The target is a CRISPR-associated endonuclease, or possibly one domain of it: MIKRKVTTDWIVRQIREGKAYRFYLTSDWQKVRDAKKAKEHYECERCRAVGKYSPCEAVHHKLYLKVRPDLALDINNLECLCKDCHYKEHHKYEPKKLKDEFAERW

The starting binder is an antibody Fv: VH: QVQLVQSGAEVKKPGASVKVSCKAFGYTSTSSLMHWVRQAPGQGLEWVGWITMEEGLTNYAQKFQGRVTMTRDTSISTAYMELSRLRSDDTAVYYCARDSRSSVGLAIWGQGTMVTVSS VL: DIQMTQSPSSVSASVGDRVTIACRASESIFKNLNWYQQRPGKAPQLLIYAADKLQSGVPSRFSGSGSGTDFTLTINSLQPEDFATYYCQQIEDLPLTFGGGTKLEIK

In silico complex, binder last:
């Protein structure tokens, strides 16, 4: 876990160095991620929207880190997804290719 | 209320450089990216890139990489965009723009700076 | 790069009409789409963000809808000040890209 204060400029530097994964190791991220999970009652938001229950397994940025690093810790820029919805979001346009920079790390 | 005021129109010859300024008036509470967007006469909008106002870190569209330099001077709340090795197809209005606190879109725009590149 | 296709390129309408403008992304952008209005000789102004959220100060006759690749801007009961060019913009990935625009003209 990285214990530093996360700022927009620090995030941009990590992305420039090919080290965007470091953001997800910060305590600031883990606090807002856990707050988002609790806010959504530990449920997948997409499953809930269609009347189904699945547990939240991942918290996803609606606007990606590289596009809006200033919204990285904004709870309104986060979405709770189950494993299936998280997988579909990362693979739906390139079924033969993965987006490995933001792939599940746990 | 935040307002962005840009430098005046410029006429340049091919091969020259131009530097457009964008001064912010009023305070915004958003942690801010300043975007630059251009519009050729009679054409649509084209994103050039953004700069972080705190430390001046940049992200440019690939087609401008190597020709564009974005900077800022925080002491006078001013962002700059410099475009080098100008071509006639760089003729456009250049806008600075930024988001507001509550939206994810470009809510605040400068008035635009016409840059004309002609022989 | 994500390409944004607007249709129609222009439309003629009268005050009081309802107009729908379409925007299609070359790949899914979820709800990461903004709409702008540009009056002649002026800078663009933000109308809609996040596909369907009205920017502060924008009249309620404007609405946005869509998700994924297909989006619409609807203007109910056109007013004289609504005759302008409208652009969509995706903010899913860099470079940020705009649609080609839809010019709304008075009939």
């Amino acid at each position: 876990m990285i214990k530093r204060k996360v700022t927009t400029d620090w995030i941009v530097r990590q992305i420039r160095e090919g080290k965007a994964y470091r953001f997800y190791l910060t305590s600031d991220w883990q606090k807002v991620r856990d707050a988002k999970k609790a806010k959504e009652h530990y449920e997948c938001e997409r499953c809930r929207a269609v009347g189904k229950y699945s547990p939240c397994e991942a918290v996803h940025h609606k606007l990606y880190l590289k596009v809006r690093p200033d919204l990285a810790l904004d709870i309104n820029n986060l979405e709770c997804l189950c494993k299936d919805c998280h997988y579909k979001e990362h693979h739906k346009y390139e079924p033969k290719k993965l987006k490995d920079e933001f792939a599940e790390r746990w | 209320q935040v307002q962005l005021v840009q430098s005046g129109a410029e006429v340049k010859k091919p091969g020259a450089s131009v530097k457009v300024s964008c001064k912010a008036f009023g305070y915004t509470s958003t942690s801010s990216l300043m975007h630059w967007v251009r519009q050729a006469p009679g054409q649509g909008l084209e994103w050039v890139g953004w700069i972080t106002m705190e430390e001046g870190l940049t992200n440019y569209a690939q087609k401008f990489q190597g020709r564009v330099t974005m900077t800022r001077d925080t002491s006078i709340s001013t962002a700059y965009m410099e475009l080098s090795r100008l071509r006639s197809d760089d003729t456009a209005v250049y806008y600075c723009a930024r988001d507001s606190r509550s939206s994810v879109g470009l809510a605040i725009w400068g008035q635009g700076t016409m840059v004309t590149v002609s022989s | 790069d994500i390409q944004m296709t607007q249709s129609p390129s222009s439309v003629s309408a009268s005050v009081g009409d309802r107009v729908t403008i379409a925007c299609r992304a070359s790949e899914s952008i979820f709800k990461n789409l903004n709409w702008y209005q540009q009056r002649p000789g002026k800078a663009p102004q933000l109308l809609i963000y996040a596909a369907d959220k009205l920017q502060s100060g924008v009249p309620s006759r404007f609405s946005g809808s869509g998700s994924g690749t297909d989006f619409t801007l609807t203007i109910n009961s056109l007013q004289p000040e609504d005759f302008a060019t409208y652009y969509c913009q995706q903010i899913e990935d860099l470079p940020l890209t705009f649609g080609g625009g839809t010019k709304l003209e008075i009939k």

The site includes a helix carrying Asp9, Val12, Arg13 and Arg16, a loop stretch from Lys62 to Leu71, and a patch around Glu89 to Tyr93. Binder residues are marked HC (heavy chain) or LC (light chain), and unmarked residue numbers belong to the target. Numbering runs sequentially along each chain and follows no antibody scheme. All structures here come from modelling, and every effect on binding is predicted from them, not measured. Each candidate is built on, and compared with, the best design so far, the incumbent.

## Candidate 1: HC Ser31 and Ser103

HC Ser31 to Asp in CDR-H1 comes with HC Ser103 to Asp in CDR-H3. The first serine grazes Thr8 and Asp70, and the second brushes Arg68. Predicted binding is weaker, and the starting design stays. No reliable pose emerges. Repulsion from Asp70 is plausible, but neither substitution can be blamed alone.

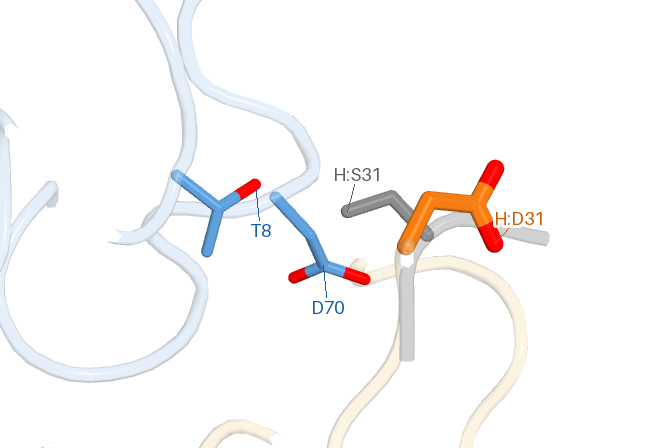
HC Ser31 to Asp is overlaid on the earlier pose near Thr8 and Asp70, with the old side chain gray, the new one orange and target residues blue. The close-ups each come from a single predicted structure, whose polar contacts are dashed; a bond that most other predictions lack is treated as absent in the text.

## Candidate 2: LC Leu94

LC Leu94 to Tyr changes a CDR-L3 residue that rests against Val67. This is predicted to destabilize the complex severely, so leucine stays. The variant cannot be placed with confidence. Possibly the space beside Val67 suits a compact aliphatic group better than a long, rigid ring.

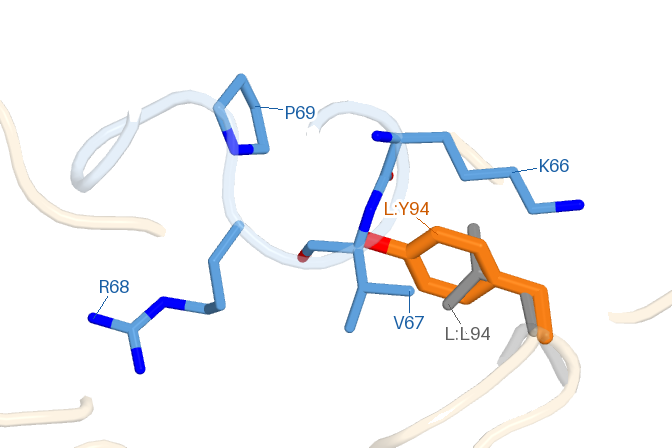
LC Leu94 to Tyr is overlaid on the earlier pose beside Lys66, Val67, Arg68 and Pro69.

## Candidate 3: HC Trp50

HC Trp50 to Met replaces a CDR-H2 indole lying against Val12 and Pro69. Predicted affinity is far lower, and the substitution is dropped. There is no dependable pose to inspect, but in this background the interface may rely on the ring's broad nonpolar face.

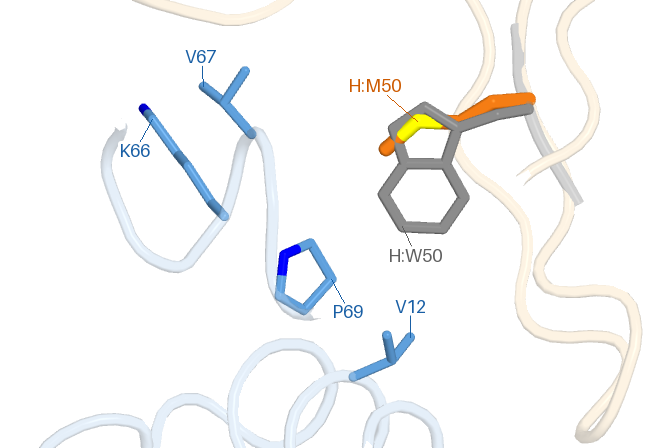
HC Trp50 to Met is superimposed on the earlier pose with Val12, Lys66, Val67 and Pro69.

## Candidate 4: HC Glu55 and Leu57

HC Glu55 to Ser and HC Leu57 to Ile both fall in CDR-H2. The glutamate forms a salt bridge with Arg13 and a backbone hydrogen bond to the like-charged Asp9. The leucine covers Asp9, Val12, Arg13 and Arg16. Predicted binding is essentially unchanged, and the incumbent stands.

HC Ser55 hydrogen-bonds to Asp9, while HC Ile57 reaches only Asp9 and Val12. Relief of charge repulsion may offset the lost arginine contacts.

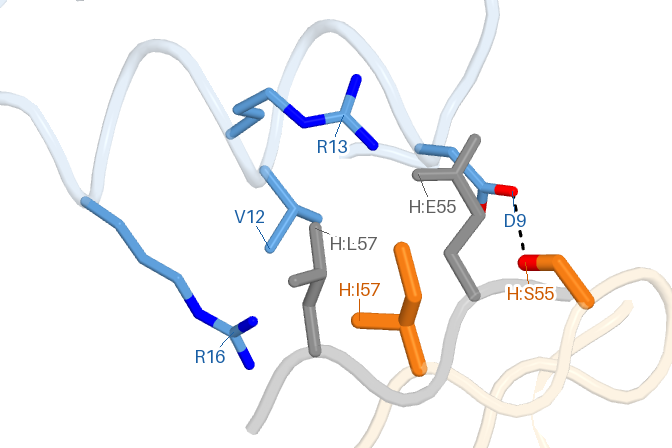
HC Glu55 to Ser and HC Leu57 to Ile appear with Asp9, Val12, Arg13 and Arg16.

## Candidate 5: LC Glu92

LC Glu92 to Arg reverses the charge of a CDR-L3 residue that leans on Tyr64 and hydrogen-bonds to it. The substitution is predicted to improve binding and is carried forward. Arginine keeps both interactions and adds a salt bridge with Glu89, so the gain probably reflects a better charge match.

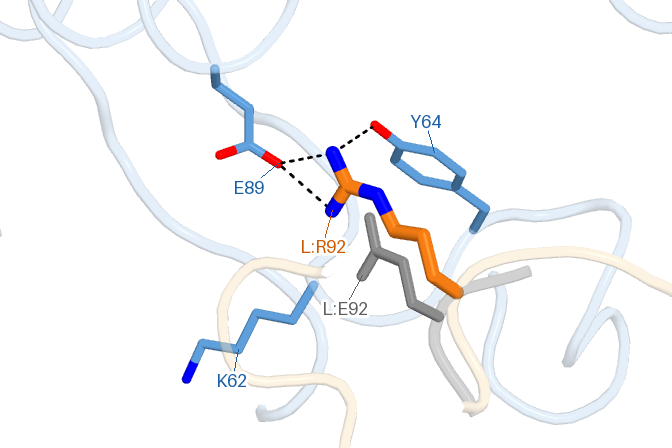
LC Glu92 to Arg is shown with Lys62, Tyr64 and Glu89.

## Candidate 6: HC Glu54

HC Glu54 to Gly removes a CDR-H2 carboxylate that sits close to Asp9. Predicted affinity is much higher, making this the incumbent. Glycine hardly contacts Asp9, and HC Thr52 also loses its packing there. The likely benefit is relief of repulsion between the acids, which requires no new contact.

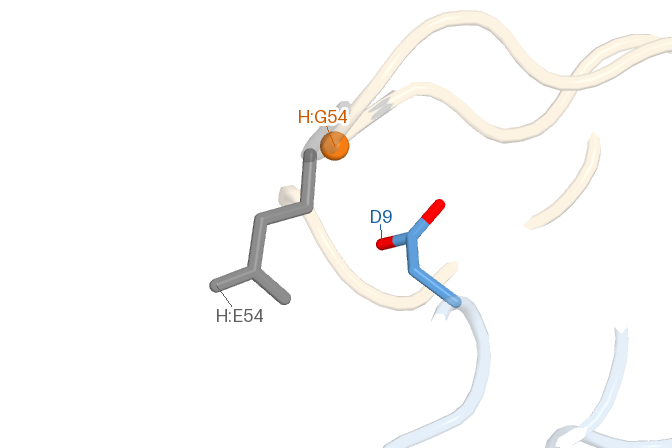
HC Glu54 to Gly is shown beside Asp9.

## Candidate 7: HC Thr52

HC Thr52 to Asn alters a CDR-H2 residue that hydrogen-bonds to Asp9. Predicted binding is far weaker, so threonine remains. Without a trustworthy pose the reason is uncertain, though a longer amide may be unable to reproduce the geometry of threonine's hydroxyl.

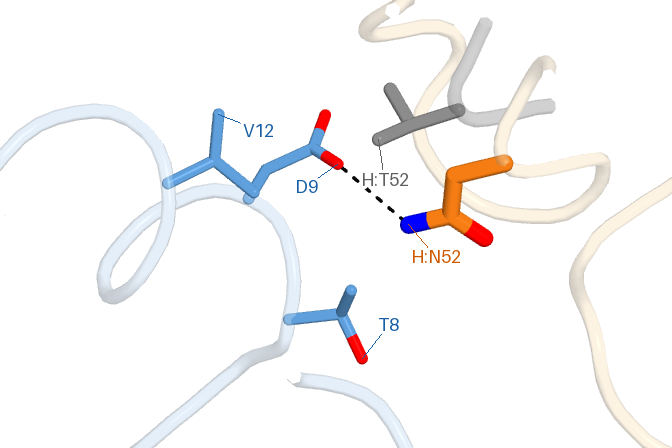
HC Thr52 to Asn appears with Thr8, Asp9 and Val12.

## Candidate 8: HC Ser100

HC Ser100 to Gln lengthens a CDR-H3 residue that has a backbone hydrogen bond to Arg68. Predicted affinity holds about level, and the incumbent is retained. Glutamine makes no persistent contact with the target, which suggests that this bond contributes little.

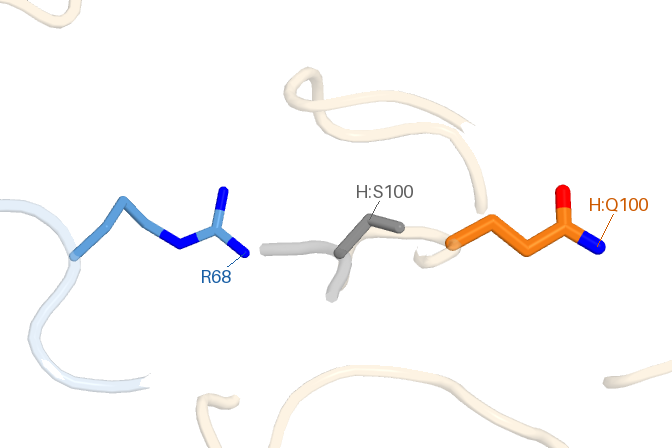
HC Ser100 to Gln is drawn next to Arg68.

## Candidate 9: HC Trp50

HC Trp50 to Leu puts a branched aliphatic group in place of the indole, which now rests on Val12. This is predicted to impair binding sharply and is not kept. Leucine has no lasting target contact. HC Leu33 picks up Pro69 and HC Thr52 picks up Val12, but in this design they apparently cannot make up for the ring.

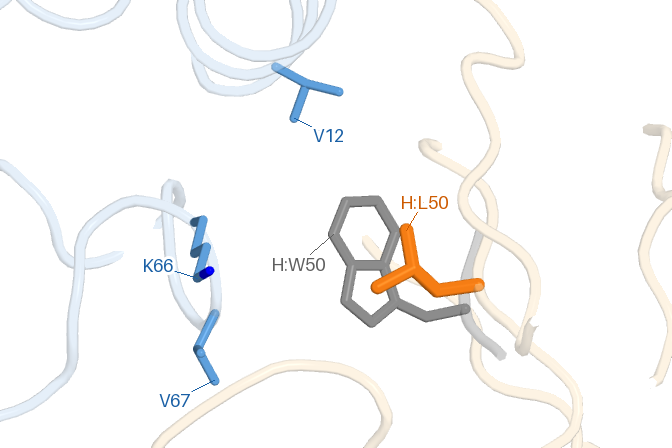
HC Trp50 to Leu is shown with Val12, Lys66 and Val67.

## Candidate 10: LC Asn32

LC Asn32 to Ala shortens a CDR-L1 side chain that hydrogen-bonds to the Lys62 backbone and sits against Leu63. Predicted affinity is much lower, so asparagine stays. Alanine only skims Leu63, although HC Trp50 regains Pro69. Losing both the amide's hydrogen bond and its packing is the likely cost.

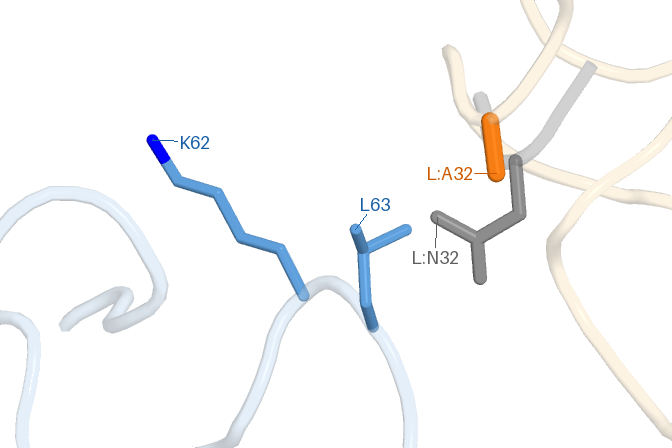
LC Asn32 to Ala appears beside Lys62 and Leu63.

## Candidate 11: LC Ser28

LC Ser28 to Tyr enlarges a CDR-L1 residue in marginal contact with target Lys92. The substitution is predicted to stabilize the complex and joins the incumbent. Tyrosine hydrogen-bonds to Glu89 and lies against the target's Glu89, Lys92 and Tyr93. It seems to span a gap that serine leaves open.

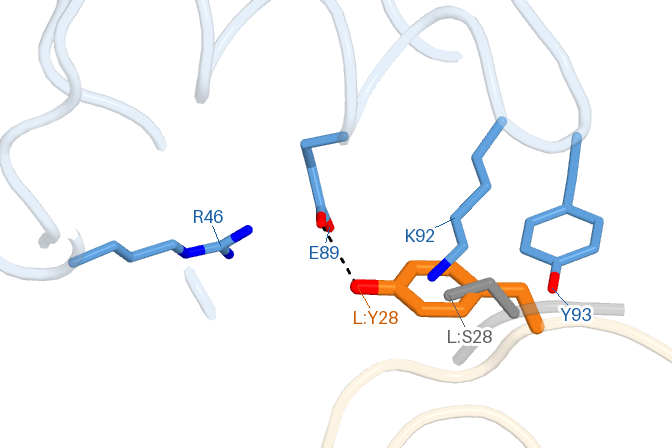
LC Ser28 to Tyr is shown with target Arg46, Glu89, Lys92 and Tyr93.

## Candidate 12: HC Thr58 and Val104

HC Thr58 to Glu in CDR-H2 accompanies HC Val104 to Trp in CDR-H3. The threonine has a backbone hydrogen bond to Arg16, while the valine has one to Arg68 and touches Leu63. Predicted binding is stronger, and both are carried forward.

HC Glu58 keeps its backbone bond and adds a salt bridge with Arg16. HC Trp104 spreads across Lys62, Leu63, Leu71, Asn76 and Asn77. It gives up the bond to Arg68, while HC Ser100 regains one. Charge pairing and extra buried surface could each help, but their contributions cannot be separated.

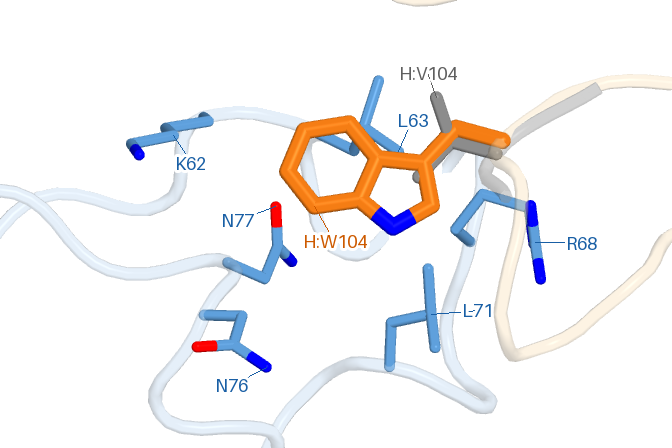
HC Val104 to Trp is drawn among Lys62, Leu63, Arg68, Leu71, Asn76 and Asn77.

## Candidate 13: HC Leu57

HC Leu57 to Trp adds bulk where leucine covers Asp9, Val12, Arg13 and Arg16. There is no appreciable change in predicted affinity, so leucine stays. Tryptophan covers the same residues, while HC Thr52 gains contact with Val12 and HC Glu55 loses its salt bridge with Arg13. The larger ring apparently finds little more to use.

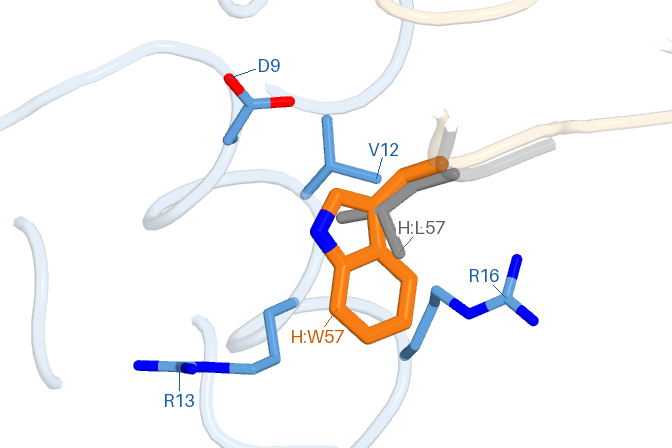
HC Leu57 to Trp appears with Asp9, Val12, Arg13 and Arg16.

## Candidate 14: LC Ile91

LC Ile91 to Leu moves the branch point of a CDR-L3 side chain nestled against Leu63. Predicted binding is about the same, leaving the incumbent in place. Leucine touches Leu63 and Val67 only lightly, so close packing here may not be essential.

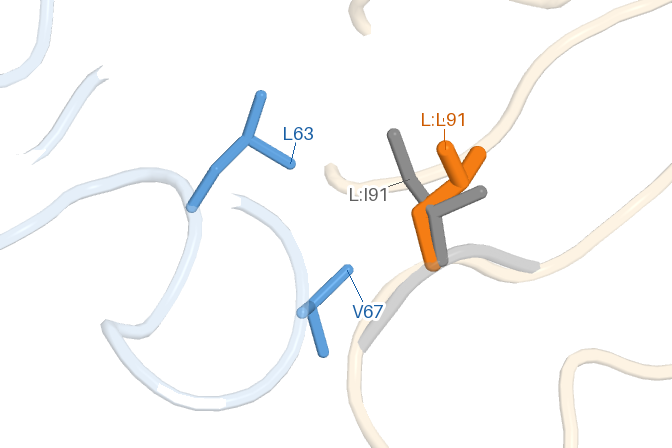
LC Ile91 to Leu is shown with Leu63 and Val67.

## Candidate 15: HC Ser31

HC Ser31 to Thr adds a methyl group to a residue that now has a backbone hydrogen bond to Thr8. The predicted effect is neutral, and serine is kept. Threonine merely grazes Asp70, and HC Arg101 loses its packing against Leu71. These contacts seem to carry little weight.

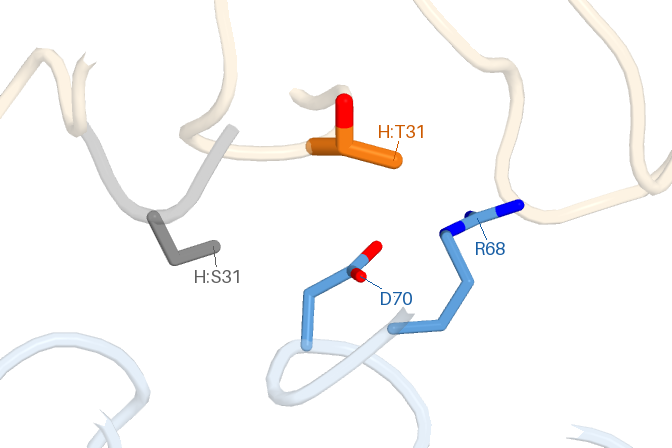
HC Ser31 to Thr appears near Arg68 and Asp70, with the old binder overlaid on the new pose.

## Candidate 16: HC Trp50

HC Trp50 to Met is made on the current incumbent, where the indole contacts Val12. Predicted affinity is roughly unchanged, and tryptophan stays. Methionine only brushes Lys66, so its contacts do not explain the contrast with candidate 3. Perhaps the substitutions accumulated since then make the interface less dependent on this ring.

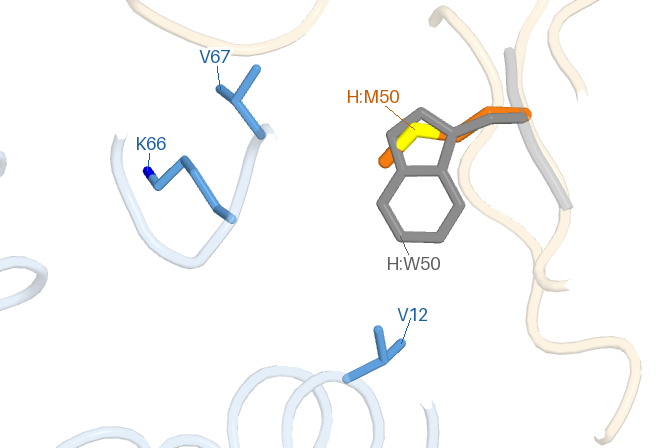
HC Trp50 to Met is drawn with Val12, Lys66 and Val67.

## Candidate 17: HC Gly54 and LC Tyr28

HC Gly54 to Glu is paired with LC Tyr28 to Thr. The glycine scarcely touches Asp9, while the tyrosine rests on Glu89 and hydrogen-bonds to it. Together they are predicted to impair binding, and neither is kept.

HC Glu54 again puts negative charge near Asp9, and LC Thr28 has no stable target contact. Among other shifts, LC Phe30 moves from Lys62 to Glu89, and LC Arg92 loses its salt bridge. Candidates 6 and 11 suggest that both substitutions could contribute.

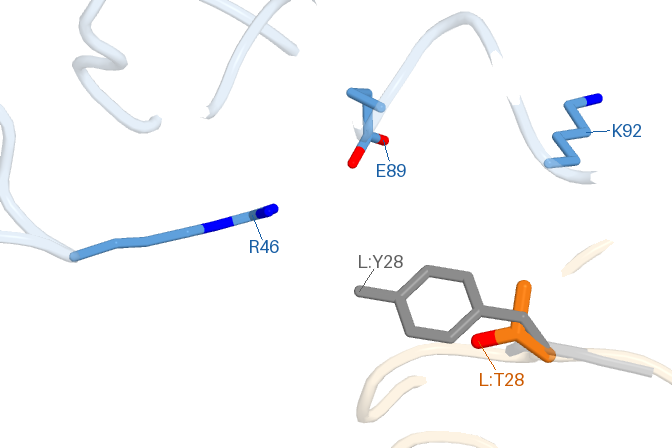
LC Tyr28 to Thr is shown with target Arg46, Glu89 and Lys92.

## Candidate 18: HC Arg101 and LC Asn32

HC Arg101 to Lys in CDR-H3 comes with LC Asn32 to Gly. The arginine hydrogen-bonds to the Asp70 backbone and lies against Leu71, and the asparagine does likewise with the Lys62 backbone and Leu63. Predicted binding is far weaker, so the incumbent stands.

HC Lys101 just reaches Leu71 and Asp74, and LC Gly32 hardly meets Leu63. LC Tyr28 also loses Glu89, and HC Trp104 loses Asn76. Given candidate 10, removing the asparagine could be enough to explain this, and the lysine's share is unknown.

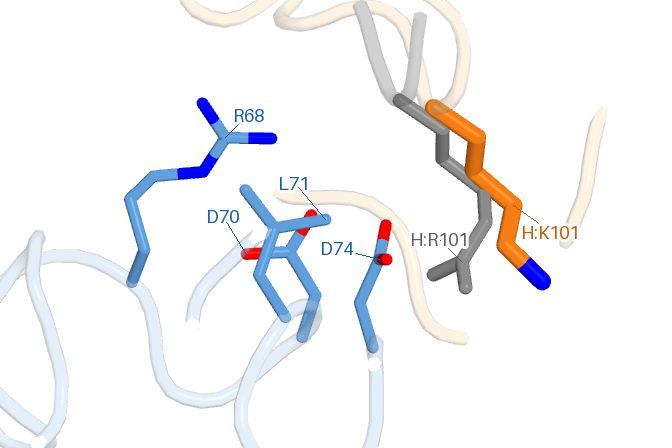
HC Arg101 to Lys appears with Arg68, Asp70, Leu71 and Asp74.

## The resulting design

The overall best is candidate 12: VH: QVQLVQSGAEVKKPGASVKVSCKAFGYTSTSSLMHWVRQAPGQGLEWVGWITMGEGLENYAQKFQGRVTMTRDTSISTAYMELSRLRSDDTAVYYCARDSRSSWGLAIWGQGTMVTVSS VL: DIQMTQSPSSVSASVGDRVTIACRASEYIFKNLNWYQQRPGKAPQLLIYAADKLQSGVPSRFSGSGSGTDFTLTINSLQPEDFATYYCQQIRDLPLTFGGGTKLEIK

It carries HC Glu54 to Gly, HC Thr58 to Glu, HC Val104 to Trp, LC Ser28 to Tyr and LC Glu92 to Arg. Its predicted affinity is far higher than the starting design's, and its interface is modelled with confidence.

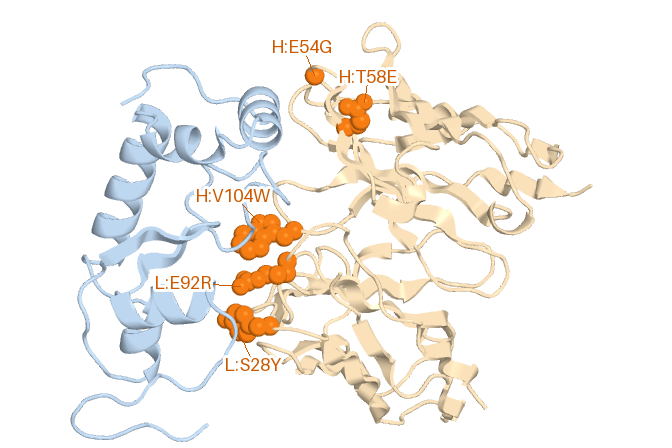
The whole complex is shown with the target pale blue, the binder pale orange and the side chains that differ from the start as orange spheres.

## What the predictions favor

Along the target helix, the predictions favor glycine over an acid at HC 54, and threonine at HC 52 to hydrogen-bond with Asp9. Leucine is enough at HC 57. Tryptophan is the safest choice against Val12 at HC 50, with methionine tolerated only in the later background.

Along the target loop, they favor the amide of LC Asn32 against the Lys62 backbone, and aliphatic side chains at LC 91 and LC 94 against Leu63 and Val67. A large aromatic at HC 104 and an acid at HC 58, facing Arg16 on the helix, are supported as a pair. HC Asp99 and LC Asp93 form salt bridges with Arg68 and Lys66, though no candidate tests them. Near Glu89, the preference is for a positive charge at LC 92 and a hydrogen-bonding aromatic at LC 28.

The changes to avoid, by these predictions, are an acid at HC 54, paired aspartates at HC 31 and HC 103, asparagine at HC 52, leucine at HC 50, tyrosine at LC 94 and truncation of LC Asn32.